# Shaping a minibinder against a ricin B-type lectin domain

The surface covered by this binder combines a largely hydrophobic patch of β-strands with a border of more polar loops. It belongs to the ricin B-type lectin domain of putative inactive polypeptide N-acetylgalactosaminyltransferase 12 from Drosophila melanogaster.

Target sequence: ASGHVKTLEFPKKCLTINAKSQNLFLERCSTNNTLQNWTLTYVKDLRVAGNICAEVRPNLRLGYSFCHSLGGRQSWHYDSVSNQLMSNTKCLEFTDELNIFLAICDAANGKQRWILD

Starting minibinder, 83 residues: DREMRIIEELAEIVAEELRKQGFSVSVSRVNELVFLRASRGKRHVGVLIPAVDYRGERVYRIEFVMREEDKVSTETINIVIKQ

Folding the sequences together gives this model.
């Protein structure tokens, strides 16, 4: 199933591709925005528009790239108990709409809690 | 807008070059995101063209993600358009 990736703290803020940036950002959720319609696939990648995947950059910022289905920096796991979205032992975290990155997992940190719906 | 025309023009240039190399190429646009899918046998090429600001210039980064079976590589070509 596909849907929004929302922050738990601000559930109207959705993970979105910005074609004029290499990084992903948070934008007001819209059912009409195809670049907010993510699928966590069987091969564990998080993709939008069928071919574009969320990818952890070497500097731990959250970016996007063409999907390759070979894991690595495009590999994701969602823990529905903690609401953490993880890649290779680190958790997705934000500090504001433009600053989304991978950090040491801390289940007490509300900035690491996400809703996949 | 002028930026989207540039991105679409670059996409067409890339698509034509890939077709000359024997790839079957489709070009897609979703909102302002333009991407290409190309295939030739077991070789697959995905192309993105993000536009970014770098050191005061507008840079169009043509990113190629090339996959053949279990191998993947990424190449980037930067096109600088002065304002």
């Amino acid at each position: 199933a596909s849907g929004h990736v929302k922050t738990l703290e601000f559930p109207k803020k959705c993970l979105t591709i910005n074609a004029k940036s290499q990084n992903l950002f948070l934008e007001r959720c819209s059912t009409n925005n195809t670049l907010q319609n993510w699928t966590l696939t069987y091969v564990k990648d998080l993709r939008v528009a069928g071919n574009i995947c969320a990818e952890v950059r070497p500097n731990l910022r959250l970016g996007y790239s063409f999907c390759h289905s070979l894991g690595g920096r495009q590999s994701w796991h969602y823990d529905s108990v903690s609401n953490q979205l993880m890649s290779n032992t680190k958790c997705l975290e934000f500090t504001d709409e433009l600053n989304i990155f991978l950090a040491i997992c801390d289940a007490a940190n509300g900035k690491q809690r996400w809703i996949l719906d | 807008d002028r930026e989207m025309r540039i991105i679409e023009e670059l996409a067409e240039i890339v698509a034509e070059e890939l077709r000359k190399q024997g790839f079957s190429v489709s070009v897609s646009r979703v909102n302002e995101l333009v991407f290409l899918r190309a295939s030739r046998g077991k070789r697959h090429v995905g192309v993105l063209i993000p536009a970014v600001d770098y050191r005061g210039e507008r840079v169009y980064r043509i990113e190629f993600v090339m996959r053949e079976e279990d191998k993947v590589s990424t190449e980037t070509i930067n096109i600088v358009i002065k304002q």

All structures and binding effects here were computed rather than measured, and may be mistaken.

The starting binder laid its β-sheet across the site. In the middle, its Leu33, Phe35 and Leu48 together covered target Ile17, Ile52, Tyr64 and Phe66. At the edges, binder Asn31, Arg61 and Arg67 hydrogen-bonded to target loops.

Each mutant was made from the current lead, initially the starting design, and compared with it. Mutations were carried forward only where stated.

## Mutant 1: positions 32 and 33

Changing glutamate 32 to proline and leucine 33 to arginine was predicted to diminish binding greatly. Binder Leu33 had rested against target Ile17, Ala19, Leu35 and Ile52, whereas binder Glu32 only grazed the surface. The mutant could not be placed reliably on the target. A charge among hydrophobic groups is a plausible cause, although proline may also have distorted the binder's loop.

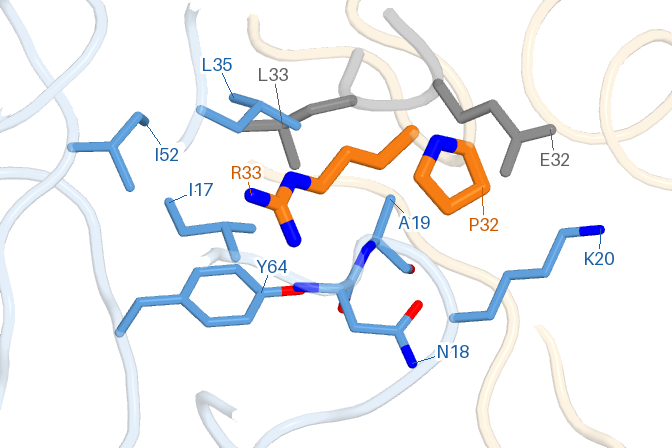
Leucine 33 to arginine and glutamate 32 to proline, overlaid on the earlier pose near target Ile17, Ala19, Leu35 and Ile52, with old side chains gray, new ones orange and target residues blue. Only one of the repeated predictions is pictured each time, with dashes for its possible hydrogen bonds; the text follows the consensus of the predictions, so the two can differ.

## Mutant 2: positions 31 and 37

Asparagine 31 to tryptophan, with arginine 37 to valine, was expected to give a weaker binder. The tryptophan exchanged a hydrogen bond to target Asn33 for bonds to target Thr34 and the Asn32 backbone. The valine still touched target Phe66 but no longer reached Asn51, and binder Phe35 and Leu48 drew away from target Ile52. Either mutation could have been responsible.

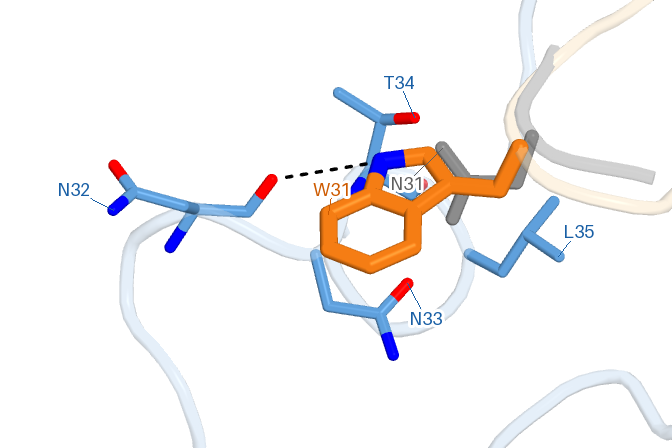
Asparagine 31 to tryptophan, beside target Asn32, Asn33, Thr34 and Leu35.

## Mutant 3: position 47

Valine 47 to leucine was expected to hurt binding severely. Both side chains merely brushed target Phe66, yet binder Glu63 lost its hydrogen bond to target Ser65, and binder Phe35 left target Ala49. Neighboring side chains on a strand point to opposite faces, so position 47 probably faced the binder's core, where a larger residue could shift the sheet.

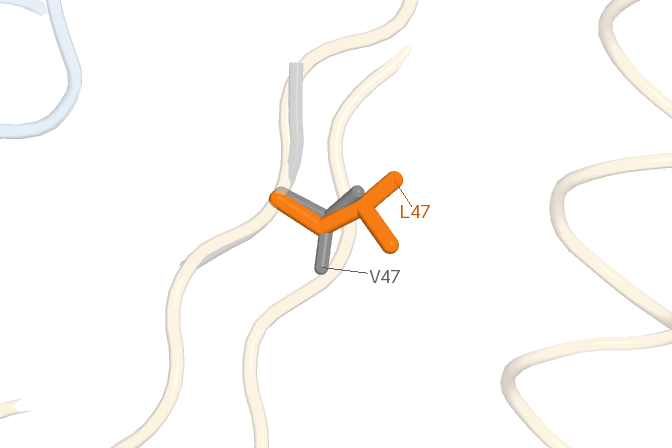
Valine 47 to leucine, with no target residue near enough to be shown.

## Mutant 4: position 46

The mutant carrying glycine 46 to glutamine was expected to be a much weaker binder. Glutamine settled against target Phe66, which glycine had hardly reached, and binder Arg58 gained a hydrogen bond to the backbone of target Lys20. However, binder Phe35 lost target Ala49 and Ile52, and binder Arg37 lost target Asn51. The added bulk may have propped the surfaces apart.

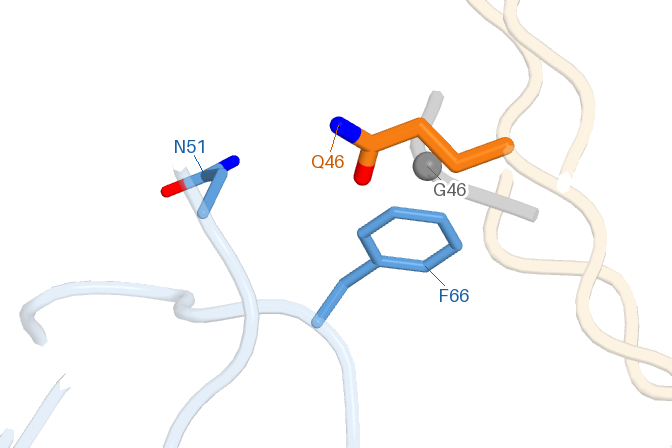
Glycine 46 to glutamine, near target Asn51 and Phe66.

## Mutant 5: positions 8 and 48

Together, glutamate 8 to phenylalanine and leucine 48 to isoleucine were predicted to boost binding. Position 8, on the binder's helix, made no lasting target contact in either form. The isoleucine retained target Tyr64 and Ser65 but gave up Ile52 and Phe66. Meanwhile, binder Ala51 and target Ser21 formed a hydrogen bond between their backbones, and binder Val65 reached target His68.

β-branched residues such as isoleucine suit strands, so the sheet may have seated better, but neither mutation was tested alone. Both entered the current lead.

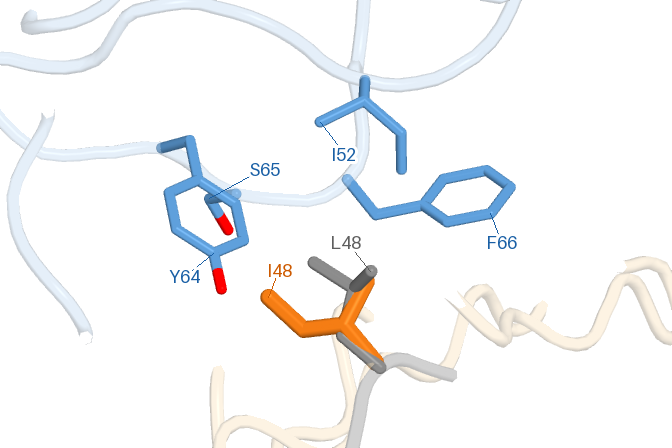
Leucine 48 to isoleucine, with target Ile52, Tyr64, Ser65 and Phe66.

## Mutant 6: positions 48 and 52

Isoleucine 48 to arginine, paired with valine 52 to glutamate, was expected to hurt binding greatly. The original residues had lain against target Tyr64 and Ser65, and target Ser21 and Gln22, respectively. No dependable arrangement of the complex emerged afterward. Burying either new charge would probably have meant shedding water without adequate compensation.

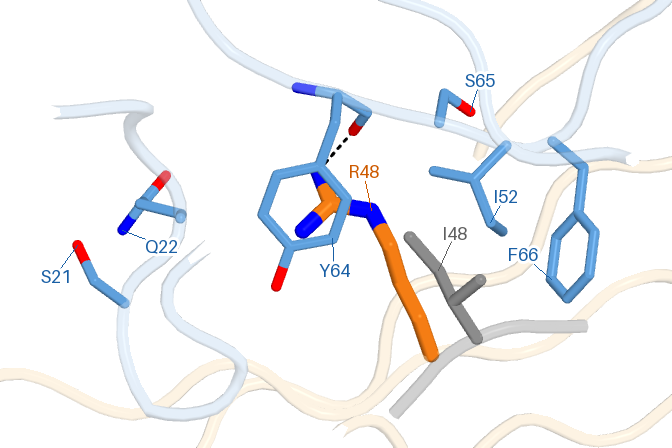
Isoleucine 48 to arginine, with target Ser21, Gln22, Tyr64 and Ser65.

## Mutant 7: positions 33 and 47

With leucine 33 to valine and valine 47 to isoleucine, a far weaker binder was expected. The shortened residue 33 kept target Ala19 but lost Leu35 and Ile52, while residue 47 stayed marginal to the interface. Binder Ile48 gained target Phe66, but the backbone bond to target Ser21 disappeared. Since enlarging residue 47 had been enough to hurt predicted binding in mutant 3, the loss could not be assigned to position 33.

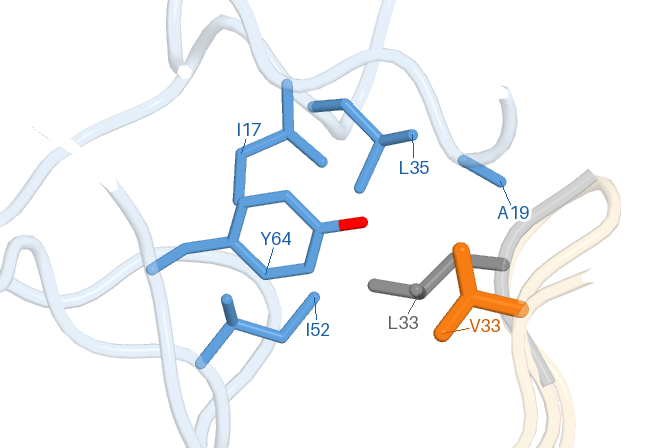
Leucine 33 to valine, among target Ile17, Ala19, Leu35 and Ile52.

## Mutant 8: positions 31 and 50

Asparagine 31 to glutamine and proline 50 to glutamine were jointly expected to help binding. Residue 31 kept its hydrogen bond to target Asn33 and its contact with target Leu35. Binder Pro50 had simply leaned on target Gln22, whereas its replacement hydrogen-bonded to target Tyr64 and the backbones of Ala19 and Ser21. Binder Ile48 also regained target Ile52 and Phe66, although binder Ala51 lost its backbone bond.

Glutamine's amide both donates and accepts hydrogen bonds, which suits a site lined by backbone groups and a tyrosine hydroxyl. This network may explain the gain, but the mutations were not separated. Both joined the current lead.

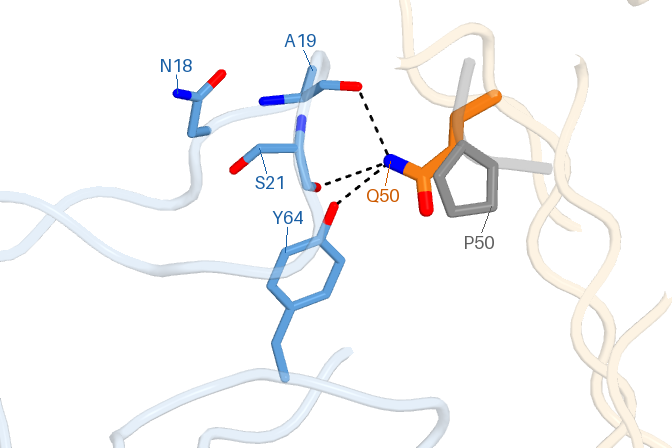
Proline 50 to glutamine, with the old binder overlaid on the new pose, near target Ala19, Ser21 and Tyr64.

## Mutant 9: positions 48 and 50

Changing isoleucine 48 to methionine and glutamine 50 to glycine was predicted to diminish binding sharply. Methionine held only target Tyr64, losing Ile52, Ser65 and Phe66, and glycine supplied none of glutamine's hydrogen bonds. Binder Glu63 also came close to the like charge of target Glu55. Hydrophobic and polar contacts were thus lost together, perhaps aggravated by a more flexible strand.

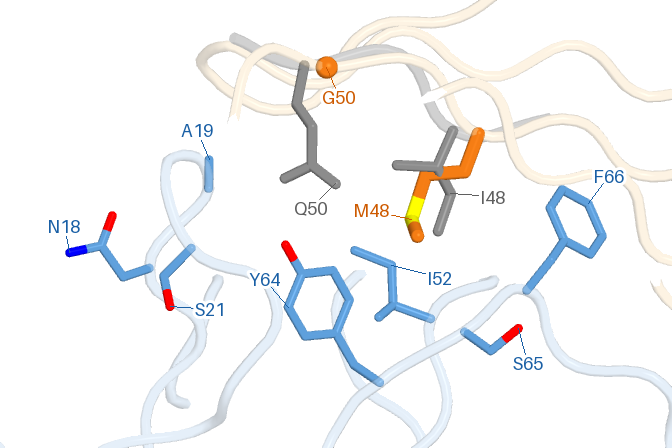
Isoleucine 48 to methionine and glutamine 50 to glycine, facing target Ala19, Ser21, Tyr64 and Phe66.

## Mutant 10: position 37

Arginine 37 to aspartate was expected to leave binding about the same. Either side chain touched target Phe66, although binder Leu33 and Ile48 slipped off target Ile52 in the mutant. Tolerance of a charge reversal suggested that the positive charge contributed little here.

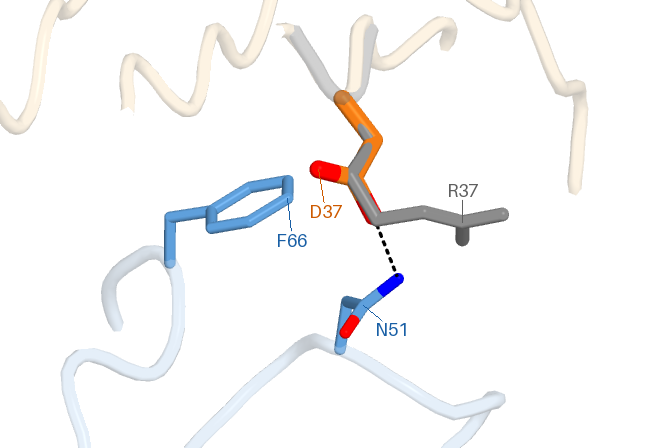
Arginine 37 to aspartate, beside target Asn51 and Phe66.

## Mutant 11: position 69

For glutamate 69 to aspartate, no appreciable change in binding was predicted. This loop residue only skimmed target Leu70 before and after, so shortening it while preserving its charge presumably disturbed little.

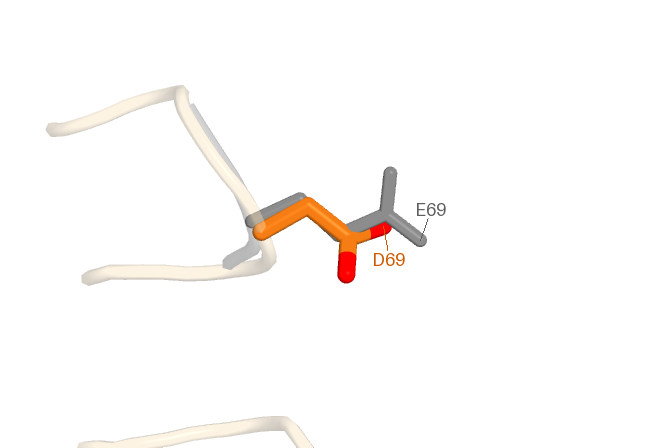
Glutamate 69 to aspartate, with no target residue close enough to appear.

## Mutant 12: positions 31 and 50

Glutamine 31 to glutamate, combined with glutamine 50 to alanine, was expected to hurt binding. Glutamate stayed against target Leu35 but lost the hydrogen bond to Asn33, and alanine could not reproduce the bonds to target Ala19, Ser21 and Tyr64. A new backbone bond between binder Asp53 and target Lys20 apparently did not compensate for the missing amides.

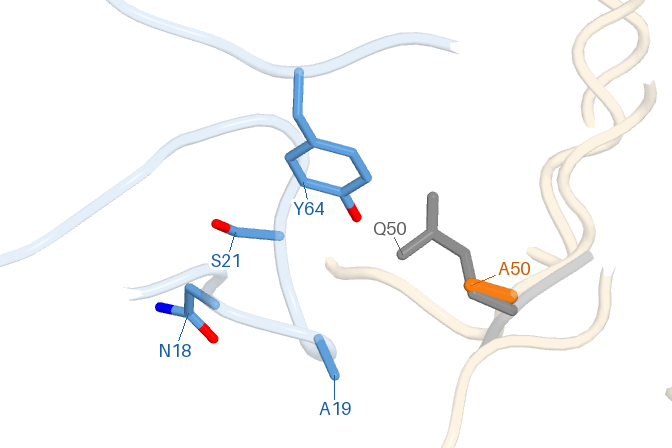
Glutamine 50 to alanine, near target Asn18, Ala19, Ser21 and Tyr64.

## Mutant 13: position 7

Isoleucine 7 to leucine was expected neither to help nor to hurt. This helix position had no persistent contact with the target in either design. Elsewhere, binder Arg37 gained a hydrogen bond to target Asn51, while some packing against target Thr34 and Ile52 was lost.

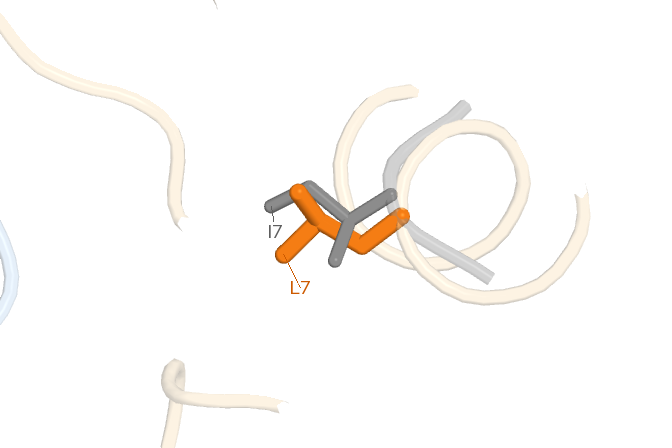
Isoleucine 7 to leucine, with no target residue within drawing range.

## Mutant 14: position 67

After arginine 67 to lysine, predicted binding was essentially unchanged. Lysine preserved both the hydrogen bond to the backbone of target His68 and the contact with target Leu70. Either long, positively charged donor seemed adequate, and the current lead kept arginine.

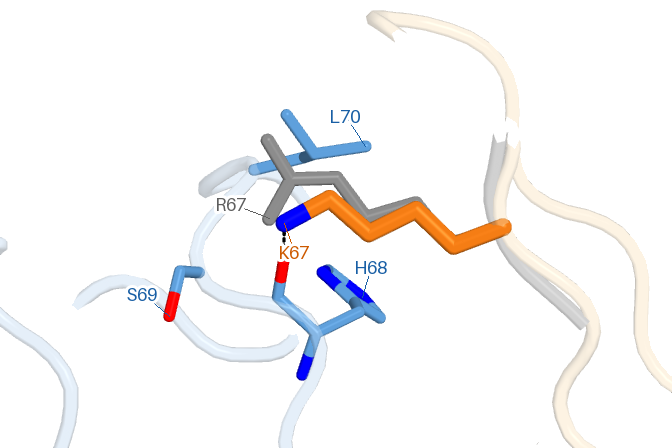
Arginine 67 to lysine, alongside target His68, Ser69 and Leu70.

## Mutant 15: position 35

Phenylalanine 35 to leucine was expected to give a stronger binder. Leucine maintained contact with target Ile52 and Phe66 but no longer touched Asn51, and other binder residues lost some packing on target Thr34 and Ile52. The contacts did not explain the gain, though a smaller hydrophobic side chain may have fitted with less strain. This mutant became the current lead.

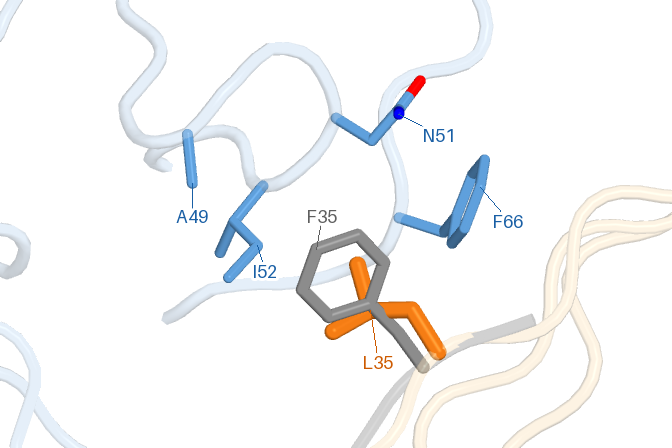
Phenylalanine 35 to leucine, with target Ala49, Asn51, Ile52 and Phe66.

## Mutant 16: positions 46 and 47

Glycine 46 to tryptophan, with valine 47 to leucine, was predicted to diminish binding greatly. Tryptophan lay against target Phe66 and His68, while binder Val65 lost its own contact with that histidine. Residue 47 still scarcely met the target. As in mutants 3 and 4, extra bulk on this stretch of strand probably disturbed the fit.

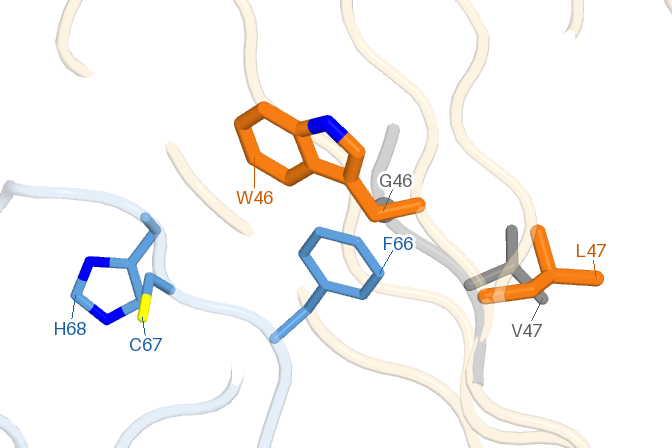
Glycine 46 to tryptophan and valine 47 to leucine, near target Phe66, Cys67 and His68.

## What the target asked of a binder

Mutant 15 was the best design overall, with a confidently modelled interface, and was expected to be a much stronger binder than the start. It carried the new residues Phe8, Gln31, Leu35, Ile48 and Gln50.

Final sequence: DREMRIIFELAEIVAEELRKQGFSVSVSRVQELVLLRASRGKRHVGVIIQAVDYRGERVYRIEFVMREEDKVSTETINIVIKQ

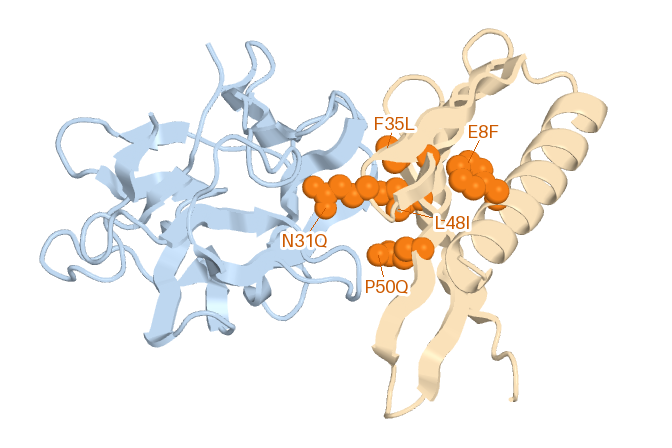
The final complex, with the target pale blue, the binder pale orange and side chains that differ from the start as orange spheres.

The predictions favored medium-sized hydrophobic side chains at the center of the binder's sheet: Leu33 beside target Ala19, Leu35 on target Ile52 and Phe66, and Ile48 along target Tyr64 to Phe66. Around these, they favored neutral amides, with binder Gln50 bridging target Tyr64 and the Ala19 and Ser21 backbones, and binder Gln31 bonding to target Asn33 and Thr34. Of these preferences, only that at position 35 was isolated by a single mutation.

At the rim, binder Glu63, which was never varied, formed a salt bridge with target Arg57 and a hydrogen bond to target Ser65. Binder position 67 accepted arginine or lysine, and positions 7, 37 and 69 tolerated the substitutions tried.

The predictions disfavored enlarging binder Gly46 or Val47, along with combinations that put arginine at position 33 or 48 or removed the amide at position 50.